Engineer: The target is tRNA-guanine(15) transglycosylase from Euryarchaeota.

Target sequence: MVSTEYSRDSSLRRIRTIADFQFGAGSGEALFPEGCTFEFSTTGRIRQVRLGNERLVTVRAQDGRLTLGIAGAARLAAVLAPPTYRVTVREDVAAFIADGKNAMAKHVVAADEGIRAGDEVLVVTGDDMLLATGAALLSGREILAFNYGVAVKVRQGRGSECFQAR

Starting minibinder: MSERELSEEEIREIRREIEELLDELADYPDFKRQILWILKKYRDDPYMQYLIRKFIKEELEELRRRR

Predicted structure:
Amino acid sequence: MVSTEYSRDSSLRRIRTIADFQFGAGSGEALFPEGCTFEFSTTGRIRQVRLGNERLVTVRAQDGRLTLGIAGAARLAAVLAPPTYRVTVREDVAAFIADGKNAMAKHVVAADEGIRAGDEVLVVTGDDMLLATGAALLSGREILAFNYGVAVKVRQGRGSECFQAR
Amino acid sequence: MSERELSEEEIREIRREIEELLDELADYPDFKRQILWILKKYRDDPYMQYLIRKFIKEELEELRRRR
Repeated sequence: MVSTEYSRDSSLRRIRTIADFQFGAGSGEALFPEGCTFEFSTTGRIRQVRLGNERLVTVRAQDGRLTLGIAGAARLAAVLAPPTYRVTVREDVAAFIADGKNAMAKHVVAADEGIRAGDEVLVVTGDDMLLATGAALLSGREILAFNYGVAVKVRQGRGSECFQAR
Repeated sequence: MSERELSEEEIREIRREIEELLDELADYPDFKRQILWILKKYRDDPYMQYLIRKFIKEELEELRRRR
């Protein structure tokens, strides 16, 4: 069986609508410009969405939630106003987080209190510079209240190159 | 149309239709799981439930057309 190509327009509408439900209105259009390409599972569901060589999202098999690549996170950061989905860390750990290490609750100086455990989140500096993306292991309120444990399991950091140069 | 104000009767009908649509999604289990997660997120938001119902209907029409 040769692979089946699905309508590009219907796939784009579908994934944009899912993103709007997950992240809020406007997220889908921002995440997924017209030039996106789609990778499909053998049953025809969208598995991954890319823009050029950059992964925007992967569709989690268990429940269909979108997980973010760093390029997708950057696009979301541009449309979602702070503090939405943000976990803000101290500047002195920024390079560590950008290199892909987890964000500990003790590193956090602010967090969107609407975050629930399991949410895809943006790890940022105080100036809203994107460092990484991953899954919140604590709610936003827990991160601020307890100040211990892993707050965000980082899936992908932006890379620490900007912090290595002097 | 009117603002996002829905009567109690309209809300019950939206939820009833969503239950029927979930039964129709049995043939598309990955999509059904995605919809269930989204419905859980918006369990207290009738207007979002109205929009989710519309989305399910549109996607089912598309999925069946491809068969």

Analyst: The structures here are models, so read every effect on binding as a prediction, not a measurement.

Engineer: Round 1 is p.Ile38Phe, in the binder's second helix. What happens?

Analyst: Predicted binding is improved, and this design becomes the parent for the next edits. Ile38 rests against target Phe21, whereas Phe38 also reaches target Ile18, so the larger ring probably fills this hydrophobic patch better. Nearby contacts shift too, with binder Arg33 gaining a hydrogen bond to the backbone of target Gln62.

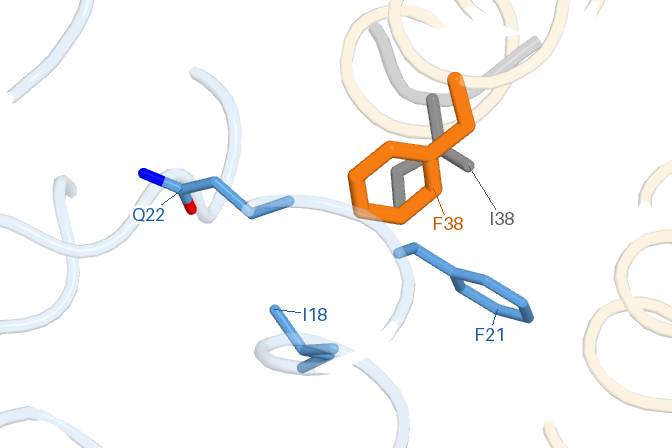
The p.Ile38Phe edit, with the old side chain in gray, the new one in orange, and target Ile18, Phe21 and Gln22 in blue. Only one of the repeated predictions is pictured each time, with dashes for its possible hydrogen bonds; the text follows the consensus of the predictions, so the two can differ.

Engineer: What about p.Phe38Lys in round 2?

Analyst: It underperforms badly in silico, so Phe38 stays. The variant has no reliable bound arrangement from which to read contacts. A likely cause is that a charged, flexible chain replaces the ring covering target Ile18 and Phe21.

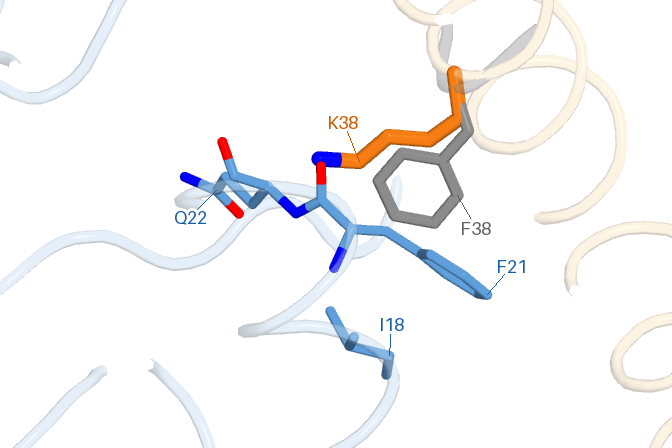
The p.Phe38Lys variant laid onto the parent's pose, beside target Ile18, Phe21 and Gln22.

Engineer: Round 3 edits the second and third helices with p.Trp37Glu + p.Arg66Ser. How does it fare?

Analyst: The predicted effect is strongly negative, and neither edit is kept. Trp37 lies against target Gln22 and Arg65, and Arg66 hydrogen-bonds to the backbone of target Thr43. Neither replacement holds a lasting contact, and this round cannot separate the two losses.

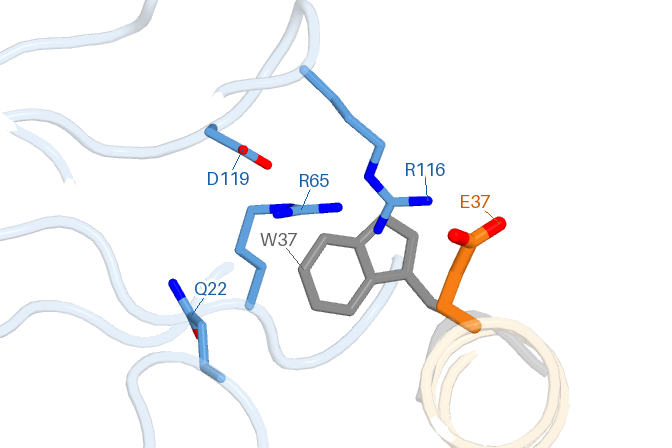
The p.Trp37Glu edit with target Gln22, Arg65, Arg116 and Asp119.

Engineer: And round 4, p.Gln34Phe in the second helix?

Analyst: Predicted binding is sharply reduced, and the parent stands. Gln34 fits against target Asp63 and Gly64 and hydrogen-bonds to the Gly64 backbone. Phenylalanine's side chain cannot form that bond, which may be why the variant cannot be placed with confidence.

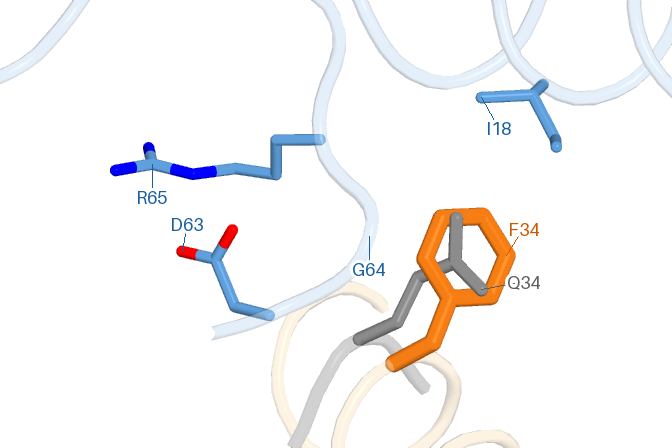
The p.Gln34Phe edit among target Ile18, Asp63, Gly64 and Arg65.

Engineer: Round 5 is p.Lys41Ile, further along that helix. What is the result?

Analyst: It is predicted to destabilize the complex greatly and is dropped. Lys41 donates a hydrogen bond to target Tyr85, and with isoleucine no convincing binding mode emerges. The position seems to need lysine's reach and polar tip.

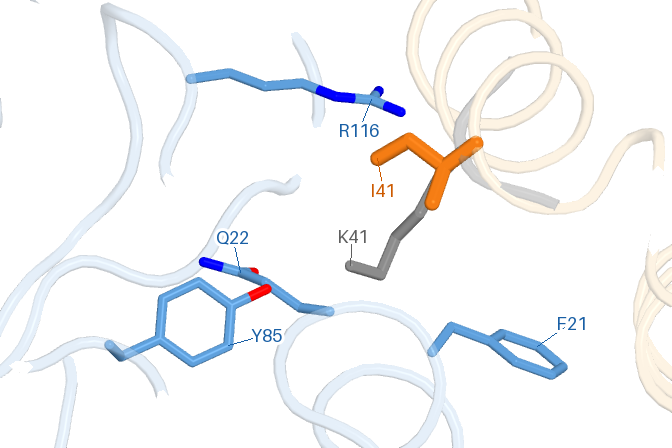
The p.Lys41Ile variant overlaid on the parent's pose, with target Phe21, Gln22, Tyr85 and Arg116.

Engineer: What does p.Ile18Leu, in the binder's first helix, do in round 6?

Analyst: It outperforms the parent in silico and is carried forward. Neither side chain at binder position 18 touches the target consistently, so the contacts do not explain the gain. Leucine generally favors helices more than isoleucine does and might steady the binder's own fold.

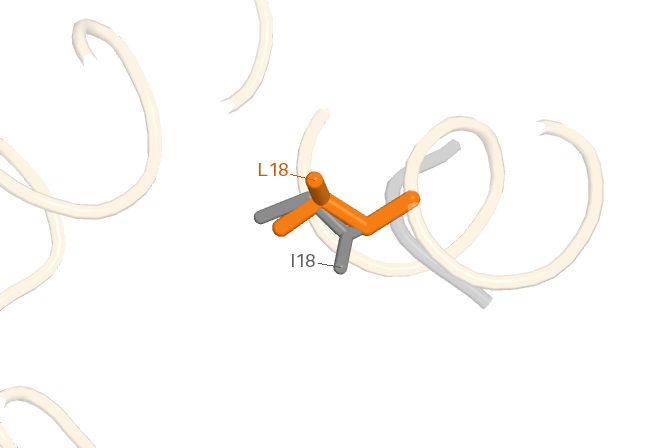
The binder's p.Ile18Leu edit, with no target residue close enough to draw.

Engineer: Round 7 tries p.Phe38Ile on this parent. How does it compare?

Analyst: Predicted binding is greatly reduced, so Phe38 remains. Isoleucine keeps target Phe21 but lets go of target Ile18, and the binder loses contacts with target Gln62 and Asp63. This mirrors round 1 and suggests that the ring helps seat the whole second helix.

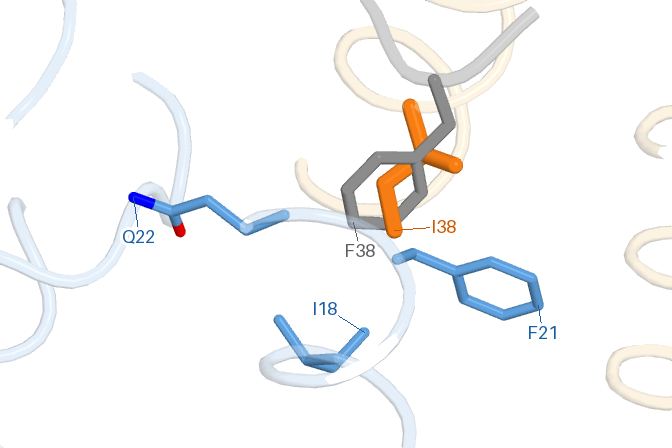
The p.Phe38Ile edit beside target Ile18, Phe21 and Gln22.

Engineer: In round 8, the third helix receives p.Ile52Phe. What follows?

Analyst: The variant underperforms by a wide margin in silico and is set aside. Ile52 sits against target Phe21, while the Phe52 design has no dependable placement. There may be too little room here for another ring.

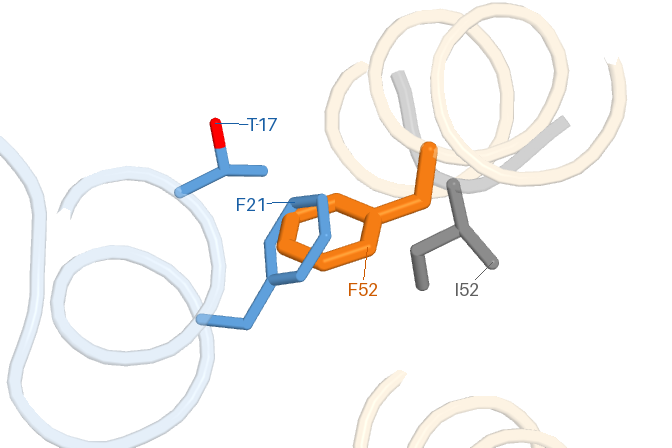
The p.Ile52Phe variant laid onto the parent's pose, near target Thr17 and Phe21.

Engineer: Round 9 stays on that helix with p.Glu59Met. What is its effect?

Analyst: The predicted effect is heavily negative, so Glu59 is retained. Methionine still touches target Arg14 but, being neutral, cannot form glutamate's salt bridge with it. That charge pairing probably matters, although other contacts also change, including binder Phe55 parting from target Ile18.

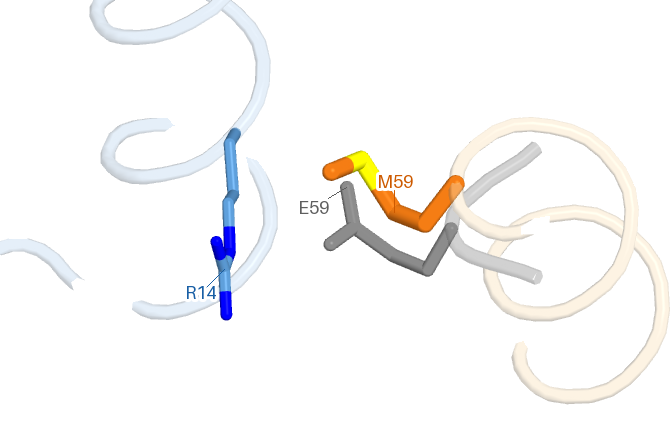
The p.Glu59Met edit next to target Arg14.

Engineer: How about round 10, p.Asp30Trp + p.Gln34Phe, both in the second helix?

Analyst: The pair is predicted to destabilize the complex severely and is not adopted. Asp30 touches target Gln62, whereas Trp30 meets target Arg45, Asp63 and Gly64 and hydrogen-bonds to the Ala61 backbone. Phe34 reaches target Ile18 but gives up Asp63 and the hydrogen bond to Gly64. Round 4 makes Phe34 the likelier culprit.

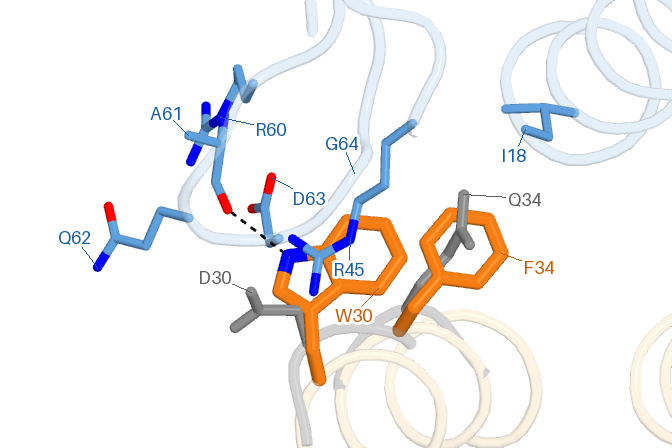
The p.Asp30Trp + p.Gln34Phe edits with target Ile18, Arg45 and the stretch from Arg60 to Gly64.

Engineer: Round 11 combines p.Phe38Gln + p.Ile52Met. What comes of it?

Analyst: Predicted binding is reduced steeply, leaving the parent in place. Both original residues press on target Phe21, and Phe38 also covers target Ile18. The variant's position on the target is uncertain. Polar glutamine plausibly suits this patch poorly, but methionine's share is unknown.

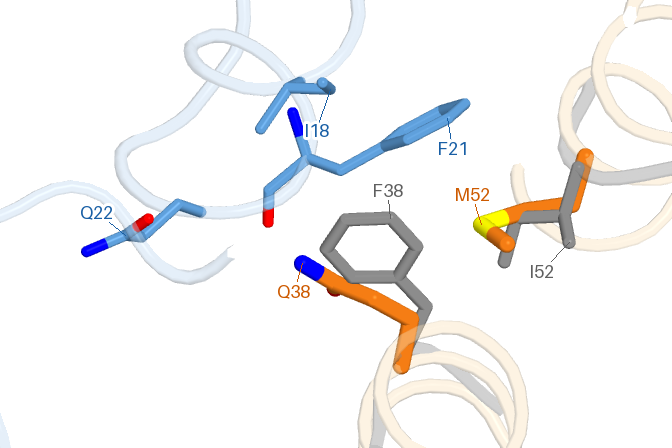
The p.Phe38Gln + p.Ile52Met variant overlaid on the parent's pose, with target Ile18, Phe21 and Gln22.

Engineer: Round 12 is p.Met48Lys, in the third helix. How does it do?

Analyst: The predicted effect is positive, and Lys48 joins the parent. Like methionine, it leans on target Phe21, presumably through its hydrocarbon stem while the charged tip stays in water. The contacts are the same, so they leave the improvement unexplained.

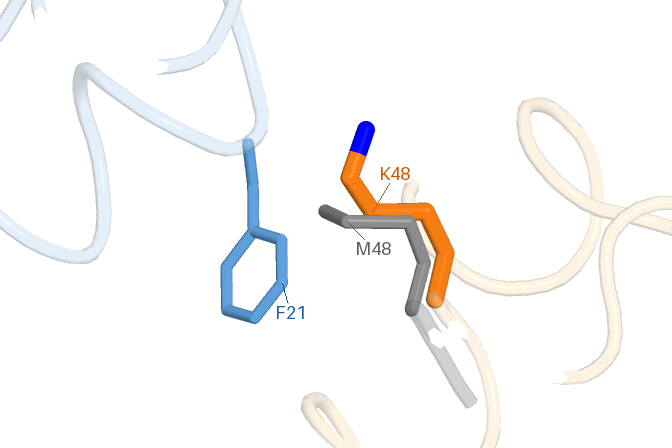
The p.Met48Lys edit beside target Phe21.

Engineer: And p.Phe38Ala in round 13?

Analyst: It underperforms drastically in silico and is discarded. No trustworthy bound model results. A methyl group is probably too small to span target Ile18 and Phe21 as the ring does.

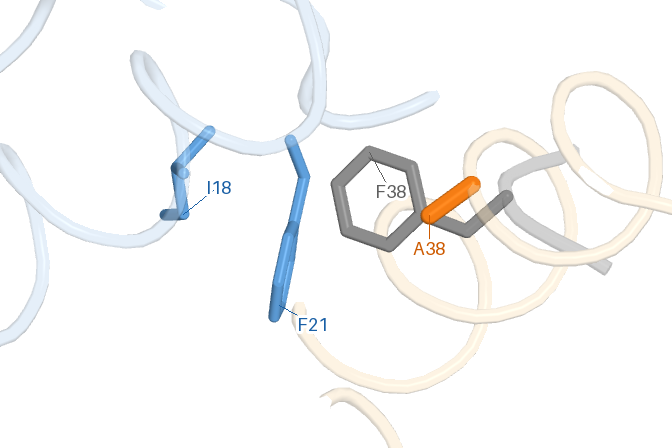
The p.Phe38Ala edit with target Ile18 and Phe21.

Engineer: Round 14 makes p.Arg33Ser in the second helix. What happens?

Analyst: Predicted binding is essentially unchanged, and the parent keeps Arg33. Serine loses the hydrogen bond to the backbone of target Gln62 but still touches target Asp63, so that bond appears to contribute little.

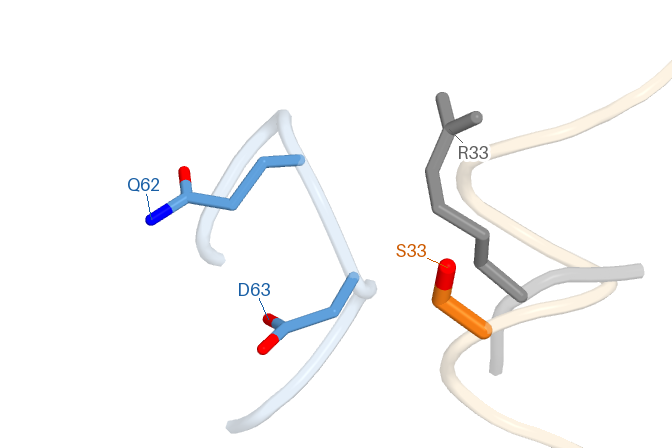
The p.Arg33Ser edit near target Gln62 and Asp63.

Engineer: What does p.Trp37Glu do by itself, in round 15?

Analyst: It is predicted to destabilize the complex strongly, so it is rejected. Tryptophan's broad contact with target Gln22 and Arg65 gives way to a glancing touch on target Asp63. Glutamate forms no salt bridge with Arg65, and the site seems to prefer a flat ring. This edit alone could account for round 3.

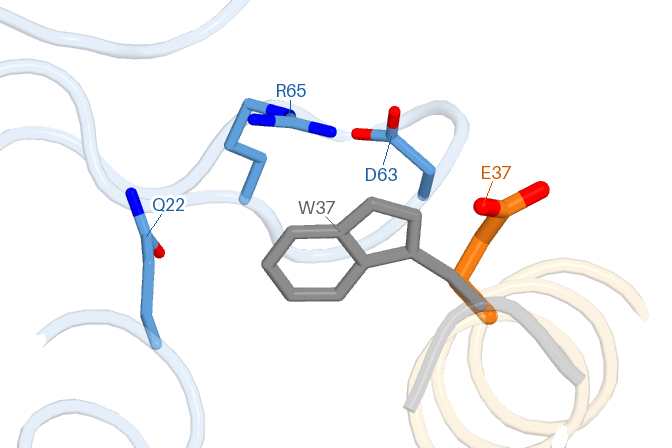
The p.Trp37Glu edit with target Gln22, Asp63 and Arg65.

Engineer: Round 16 is p.Arg66Tyr, near the binder's C-terminus. What is the outcome?

Analyst: The predicted effect is about neutral, and Arg66 stays. In this parent, it hydrogen-bonds to the backbone of target Gly44 but also sits near the positive charge of target Arg14. Tyrosine makes no persistent contact, so losing the bond and relieving the repulsion may cancel, or both may matter little.

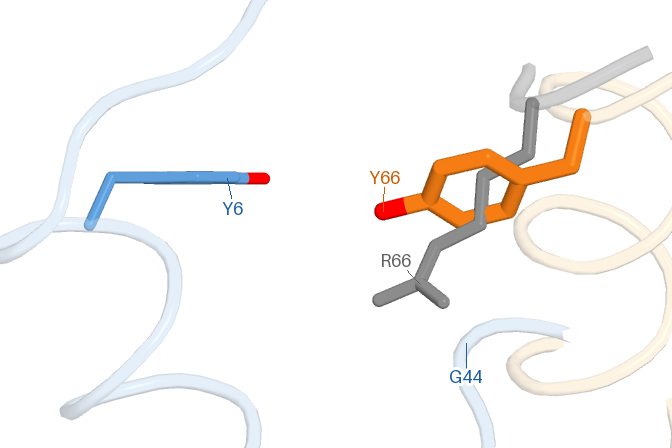
The p.Arg66Tyr edit with target Tyr6 and Gly44.

Engineer: How does p.Asp30Trp + p.Trp37Tyr fare in round 17?

Analyst: It outperforms the parent in silico, and both edits are carried forward. Asp30 has a salt bridge with target Arg45 and touches target Gln62, while Trp30 simply lies against Arg45, possibly in a cation–π interaction. Tyr37 preserves the contacts with target Gln22 and Arg65, and binder Arg66 is no longer close to target Arg14. Neither edit is tested alone, so the credit belongs to the pair.

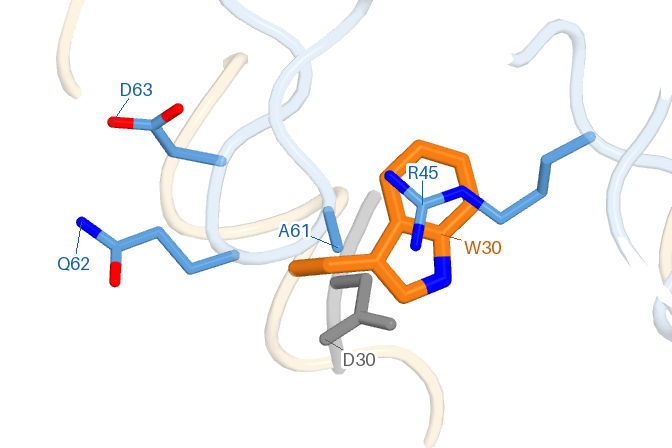
The p.Asp30Trp edit beside target Arg45, Ala61, Gln62 and Asp63.

Engineer: Round 18 is p.Phe38Ile + p.Glu59Met. How does it compare?

Analyst: Predicted binding is greatly reduced, and the parent holds. The edits remove the ring that now meets target Ile18, Phe21 and Gln22, along with the salt bridge to target Arg14, and the variant has no well-defined placement. That fits rounds 7 and 9, where each edit underperforms separately in silico.

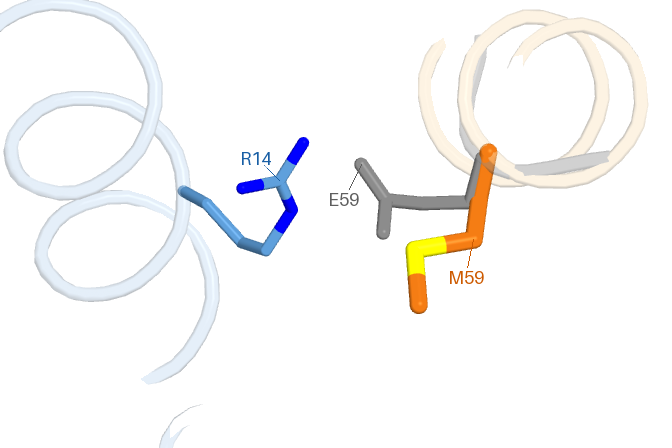
The p.Glu59Met edit near target Arg14, with the variant laid onto the parent's pose.

Engineer: Which design is best overall?

Analyst: The round 17 design, whose predicted binding is greatly improved over the start and whose interface is modeled with confidence. It carries p.Ile18Leu + p.Asp30Trp + p.Trp37Tyr + p.Ile38Phe + p.Met48Lys.

Final sequence: MSERELSEEEIREIRRELEELLDELADYPWFKRQILYFLKKYRDDPYKQYLIRKFIKEELEELRRRR

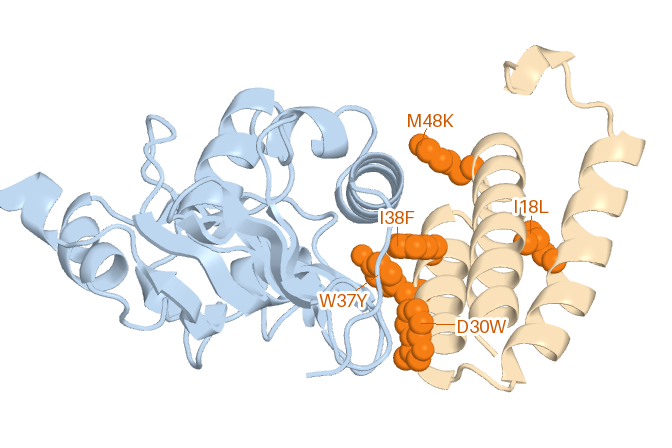
The whole final complex, with the target in pale blue, the binder in pale orange and the side chains that differ from the start as orange spheres.

Engineer: So what does this target want from a binder?

Analyst: The predictions favor close hydrophobic cover of target Ile18 and Phe21 by the binder's second and third helices. Phenylalanine is the best residue tried at binder position 38, with Tyr42, Lys48, Leu51, Ile52 and Phe55 also gathered around target Phe21. Beside that core, they favor an aromatic ring at binder position 37 against target Gln22 and Arg65, with Tyr37 plus Trp30 the best pairing tried.

They also favor polar side chains at specific sites: binder Gln34 for the backbone of target Gly64, Lys41 for target Tyr85, and an acidic Glu59 for target Arg14. Binder positions 33 and 66 look more tolerant.

The predictions argue against smaller or charged residues at binder position 38, phenylalanine at 52, glutamate at 37, and hydrophobic replacements at 34, 41 or 59. Extra contacts are no guarantee either: binder Lys41 gains hydrogen bonds to the target backbone in several variants whose predicted binding is much reduced. The favored designs keep the hydrophobic core and its polar anchors together.